Client: The target is the Na+-translocating membrane potential-generating system MpsC domain-containing protein, possibly just one domain of it. The site is a glutamate-rich helical face and the strand beside it. My binder is a nanobody.

Target sequence: MYANKTKEEQVQLENRINIYTMYSLIDRASKKMRGVTASIVEQDLTITIFFDSELTEEEKEEMECAHTEVISDLYQEFVGMYLNLSVVPNSTSIYDQKGNLGWFYLRKEY

Starting nanobody: QVQLVESGGGMVQPGGSLRLSCAASGFEFKKFAMHWVRRAPGKGPEWVSTIIRSSGRIYYADSVKGRFTISRDNAKNTLYLQMNSLKPEDTALYYCAKFRVDSYDSDGGKDYWGQGTQVTVSS

Consultant: The complexes are computed models, and every binding outcome is a prediction drawn from them, not a measurement. Numbering is sequential along each chain, with no antibody scheme.

Client: What does A33V in the binder's CDR1 do?

Consultant: It is expected to hurt, so the starting design remains the running best. A33 just grazes target E64, and with valine the binder cannot be placed reliably. A branched side chain may be too bulky so near the helix.

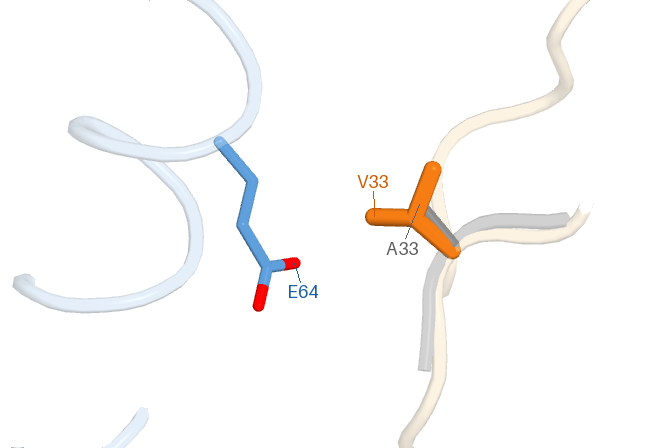
A33V beside target E64, with the old side chain gray, the new one orange and the target blue. Here and below, any dashes link polar atoms that lie close in one sampled model; a bond that most other predictions lack is treated as absent in the text.

Client: What about F32R, I52G, R53Y and D111S together?

Consultant: That candidate is expected to be a much weaker binder. Originally, binder I52 rests on target E61, E64 and C65, while binder R53 forms salt bridges with target E57 and E64. Binder F32 brushes target E64, and D111 lies against target Y82. No dependable complex emerges afterward. Losing both bulk and positive charge from CDR2 is a plausible cause.

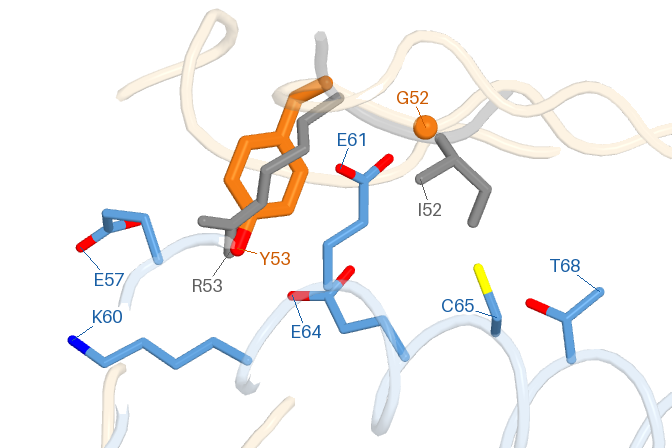
R53Y and I52G near target E57, E61, E64 and C65.

Client: And A33K with G108L?

Consultant: The pair is expected to hurt badly, and again the binding geometry is uncertain. Lysine replaces the small alanine next to target E64, while binder G108 has no steady contact to lose. Crowding at 33 would fit both valine and lysine, though leucine could also disturb CDR3.

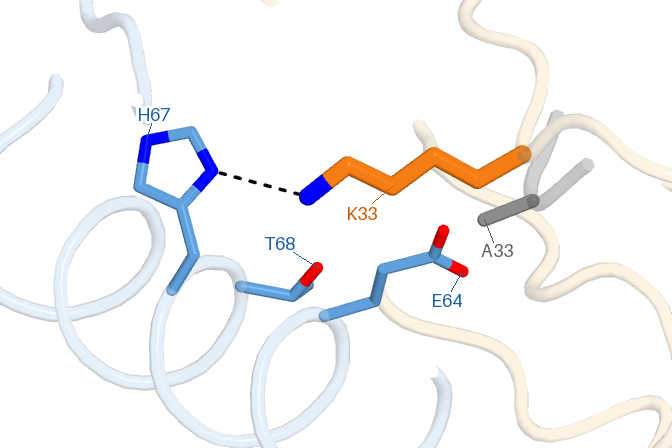
A33K near target E64, H67 and T68.

Client: How do R57D, V101L, Y104F and D111Y fare?

Consultant: A much weaker binder is expected, with no trustworthy placement. R57D turns a salt bridge to target E62 into possible repulsion, and Y104F removes the hydroxyl from a residue that hydrogen-bonds to target K60. The other replacements enlarge side chains resting on target L83 and Y82. Any of these could contribute.

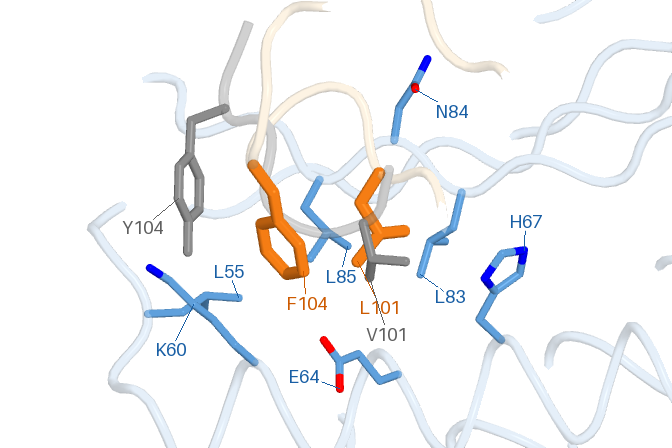
Y104F and V101L laid onto the earlier design's pose, near target K60, L83 and L85.

Client: Suppose CDR3 takes R100Y, D102N, S103Y and S106D.

Consultant: This is expected to be a stronger binder and becomes the running best. Where D102 has no steady contact, N102 forms backbone hydrogen bonds with target L83 and L85 and also hydrogen-bonds to target N84. Y103 settles against target K60 and L85, where serine only skims the strand. Position 100 still touches lightly, and 106 stays unengaged. Pairing with the strand, as in a beta sheet, probably helps, but no single replacement can be credited.

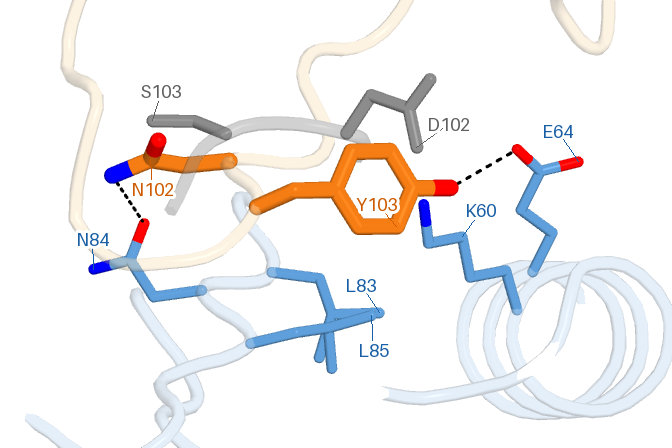
D102N and S103Y near target K60, L83, N84 and L85, with the old binder laid onto the new pose.

Client: What happens with Y59K in CDR2?

Consultant: It is expected to hurt and is dropped. The tyrosine lies across target C65, T68 and E69, whereas lysine only grazes target E69 and S72. A broad ring apparently suits this patch better than a flexible positive side chain, despite the nearby glutamate.

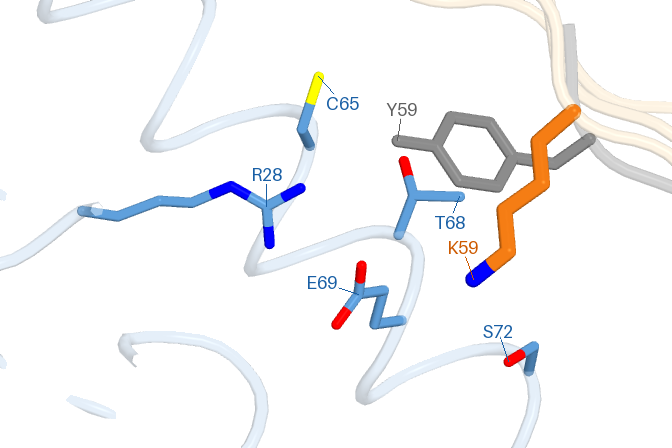
Y59K near target C65, T68, E69 and S72.

Client: And Y104G with G109P?

Consultant: They are expected to help, and both join the running best. Y104 contacts target K60, S86 and V87 and pairs with the backbone of target L85, which glycine merely brushes. However, P109 gains packing against target Y82, and binder Y59 gains a hydrogen bond to target E69. Flexibility at one point and stiffness at another may seat CDR3 better.

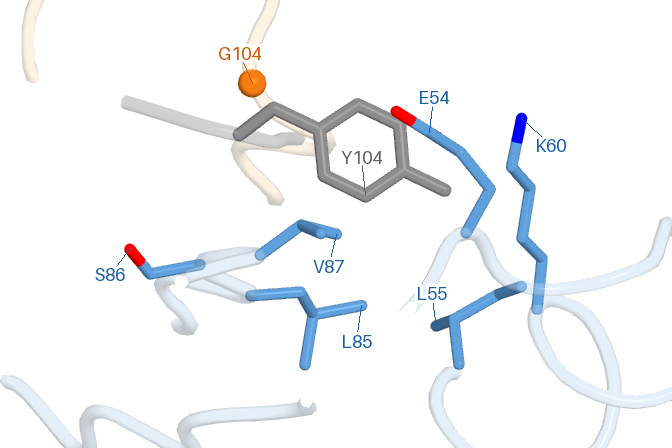
Y104G near target K60, L85, S86 and V87.

Client: What does F32H alone do?

Consultant: It is expected to give a stronger binder, so it is carried forward. Both rings make only glancing contact with target E64, leaving the gain unexplained by contacts. A smaller, polar ring may suit the acidic surroundings.

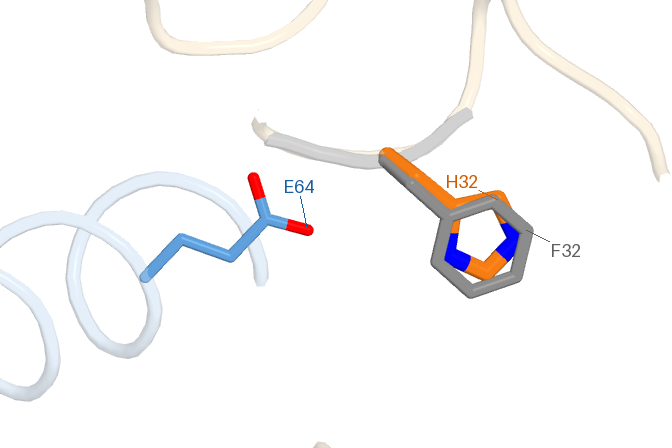
F32H beside target E64.

Client: How about R57Y, F99Q, Y100M and N102F?

Consultant: That candidate is expected to be a weaker binder and is set aside. Binder position 99 loses target I71, and 100 loses target Y82. F102 keeps the backbone pairing but lacks the hydrogen bond to target N84. Y57 gives up the salt bridge to target E62, and binder Y59 loosens its hold on the helix. A new hydrogen bond from binder D111 to target Y82 seems insufficient compensation.

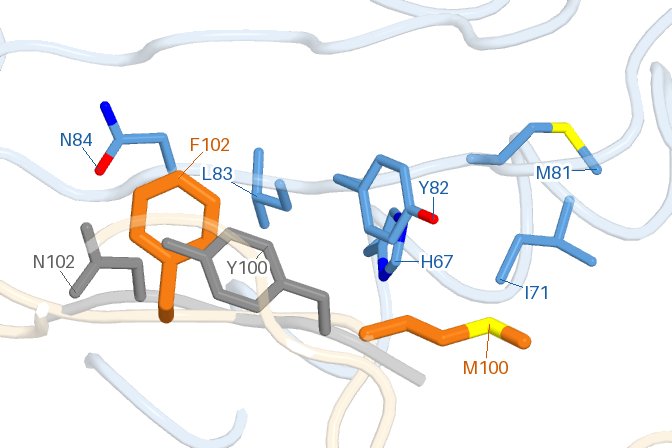
N102F and Y100M near target Y82, L83 and N84.

Client: What about R53H and Y100I?

Consultant: They are expected to hurt greatly, so the running best stands. Histidine offers a hydrogen bond to target E64 in place of arginine's salt bridges to E57 and E64, probably because it is shorter and mostly uncharged. I100 loses both the packing on target Y82 and the backbone bond to target L83. Either loss could matter.

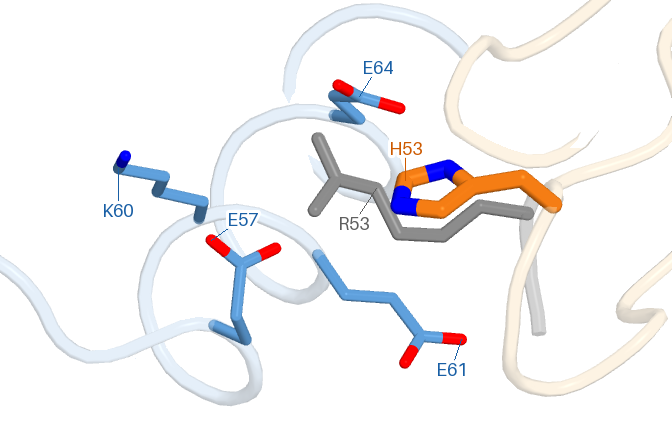
R53H near target E57, K60, E61 and E64.

Client: And H32Y with Y100G?

Consultant: A weaker binder is expected, and neither is kept. Position 32 still just brushes target E64. G100 preserves the backbone bond to target L83 but has no side chain to lay against target Y82. That suggests the ring at 100 is useful, although losing the histidine may also cost something.

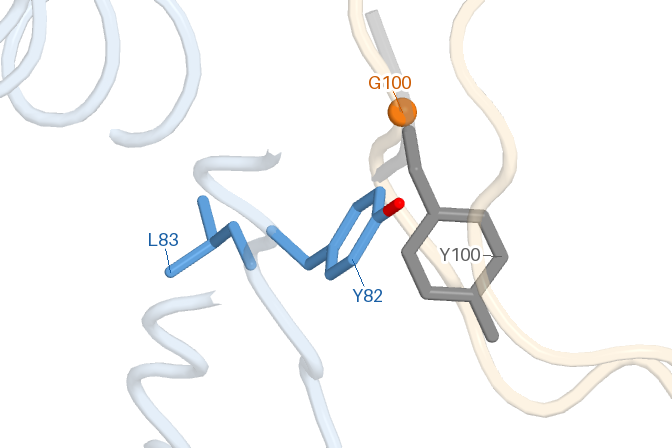
Y100G beside target Y82 and L83.

Client: What does E28D in CDR1 do?

Consultant: Binding is expected to stay about the same, and the running best keeps E28. Neither side chain touches the target steadily, and the charge is unchanged.

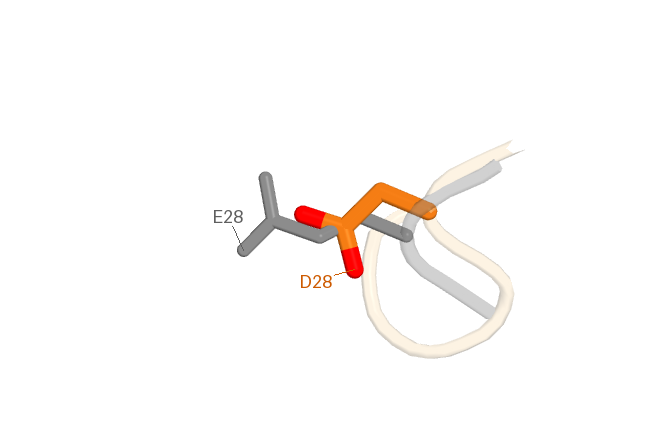
E28D, with no target residue close enough to be drawn.

Client: How do I52N and V101Y fare?

Consultant: This is expected to be a far weaker binder and is discarded. N52 only skims target E61 and C65, giving up isoleucine's close fit on the helix, and binder S55 loses its hydrogen bonds to target E61. Y101 keeps valine's contacts, reaches target E64 and hydrogen-bonds to target H67, while the framework gains contacts too. The CDR2 losses may outweigh all this, or the large ring may shift the binder unfavorably.

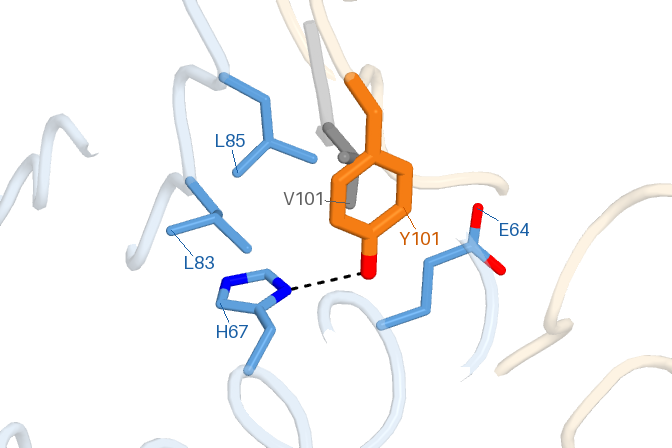
V101Y among target E64, H67, L83 and L85.

Client: What about N102Q with D111Y?

Consultant: The pair is expected to hurt severely and is left out. Glutamine retains the backbone pairing but loses asparagine's hydrogen bond and packing with target N84, perhaps because its amide sits farther out. Y111 rests on target Y82 as aspartate does, and binder Y59 loses its bond to target E69. Added bulk or lost charge at 111 could share the blame.

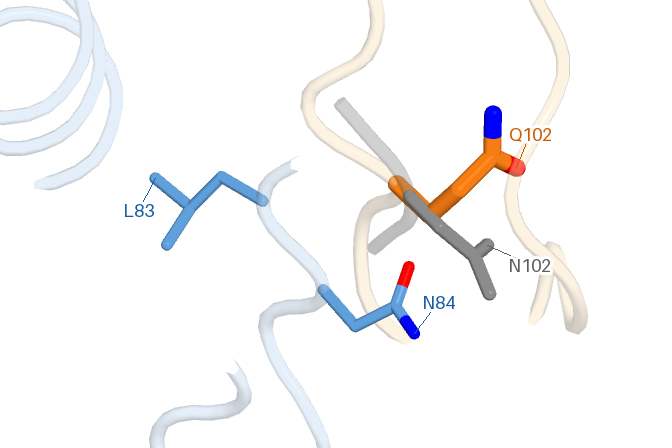
N102Q beside target L83 and N84.

Client: And F99M with Y100W?

Consultant: They are expected to make a weaker binder, leaving the running best unchanged. Tryptophan spreads over target Y82, L83 and N84, and binder G104 and D111 gain hydrogen bonds to the strand. But M99 meets target E64 instead of I71, and binder Y59 loses its bond to target E69. Extra strand contact may not repay the lost hydrophobic contact on the helix.

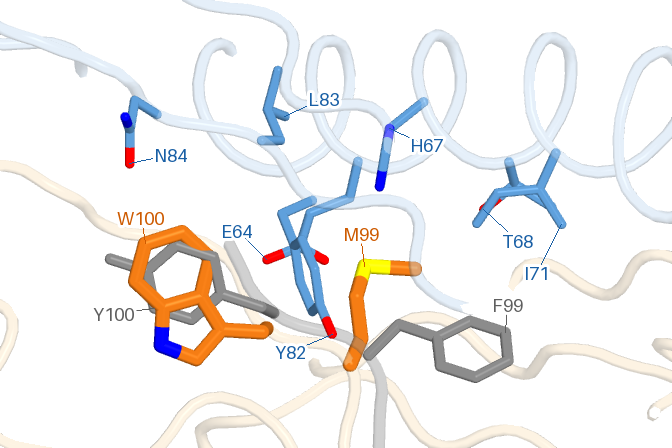
Y100W and F99M near target E64, I71, Y82, L83 and N84.

Client: Suppose the replacements are R53K, R57Q, Y103V and D111N.

Consultant: A much weaker binder is expected, so none is retained. K53 pairs with target E61 instead of E57 and E64, while binder S54 and S55 lose their hydrogen bonds to that same E61. Q57 loses the salt bridge to target E62, V103 no longer reaches target K60, and N111 stays on target Y82. Positive charge alone may not reproduce arginine's reach and geometry, though its role is not isolated.

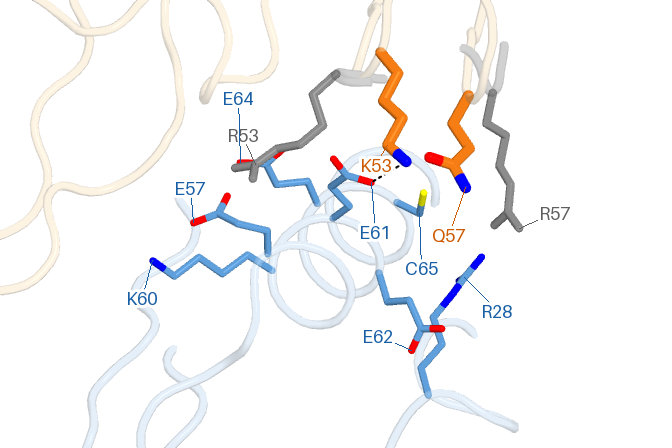
R53K and R57Q near target E57, E61, E62, E64 and C65.

Client: What do S55G and D107E do?

Consultant: They are expected to help, giving a new running best. Glycine surrenders serine's hydrogen bonds to target E61, but binder R53 gains packing on target K60 and a backbone hydrogen bond to target E64. Position 107 has no steady contact either way. Glycine may let CDR2 settle more comfortably against the helix.

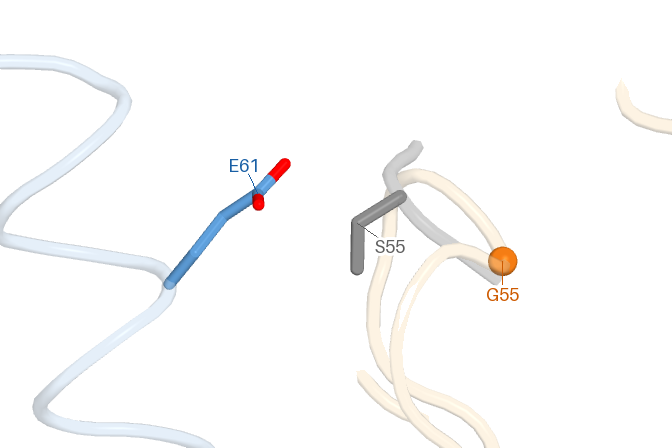
S55G beside target E61.

Client: And D105G with G108P?

Consultant: This candidate is expected to be a stronger binder and takes over as the running best. Neither position touches the target steadily before or after, so contacts do not explain it. A change in CDR3's preferred shape, or less negative charge near an acidic target, might.

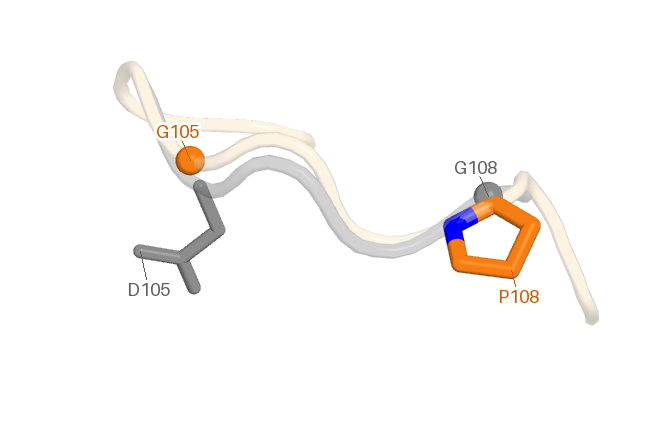
D105G and G108P, with no target residue close enough to be drawn.

Client: What does R57Y do by itself?

Consultant: No appreciable change is expected, so arginine stays. Both side chains lie on target C65. Tyrosine removes a possible repulsion from target R28, with no evident benefit. In this running best, arginine already lacks its salt bridge to target E62, so there may be little to lose.

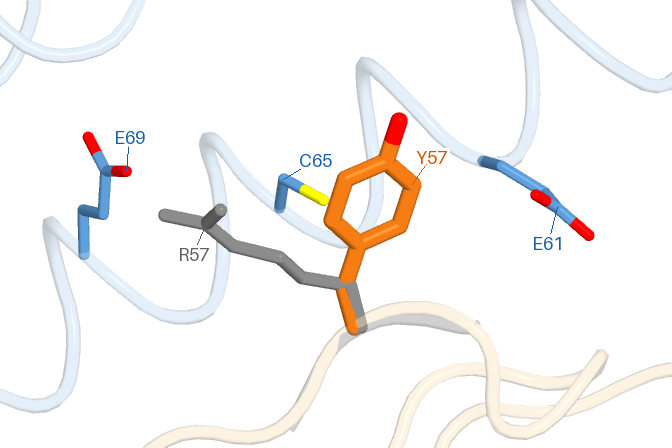
R57Y near target E61, C65 and E69.

Client: Which design is best overall?

Consultant: The one carrying F32H, S55G, R100Y, D102N, S103Y, Y104G, D105G, S106D, D107E, G108P and G109P. It is expected to be a far stronger binder than the start, and its interface is modeled with confidence.

Final nanobody: QVQLVESGGGMVQPGGSLRLSCAASGFEFKKHAMHWVRRAPGKGPEWVSTIIRSGGRIYYADSVKGRFTISRDNAKNTLYLQMNSLKPEDTALYYCAKFYVNYGGDEPPKDYWGQGTQVTVSS

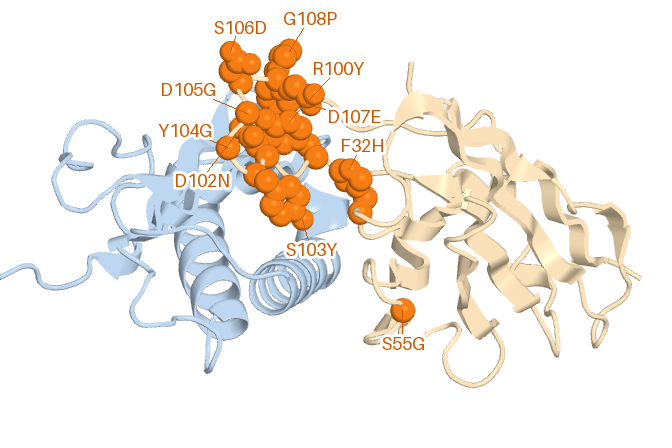
The whole final complex, with the target pale blue, the binder pale orange and side chains that differ from the start as orange spheres.

Client: So what does this target want from a binder?

Consultant: The predictions favor holding the helix and the strand together. On the helix, they favor binder R53 bridging target E57 and E64, a hydrophobic I52 beside it, and S54 hydrogen-bonding to target E61. Aromatic rings cover the rest: binder Y59 over target C65, T68 and E69, F99 on target I71, and the unvaried framework W47 on target I71, S72 and Y75.

Along the strand, they favor CDR3 backbone pairing with target L83 and L85, with a compact valine at 101, a short amide at 102, and tyrosines at 100 and 103 against target Y82 and K60. Glycines at 55, 104 and 105 and prolines at 108 and 109 accompany predicted gains, and histidine at 32 is expected to help on its own.

The predictions argue against bulk at binder position 33 and lysine at 59. Less certainly, because those replacements come in groups, they disfavor replacing I52, R53, F99 or D111, or trading the hold on the helix for extra contacts elsewhere.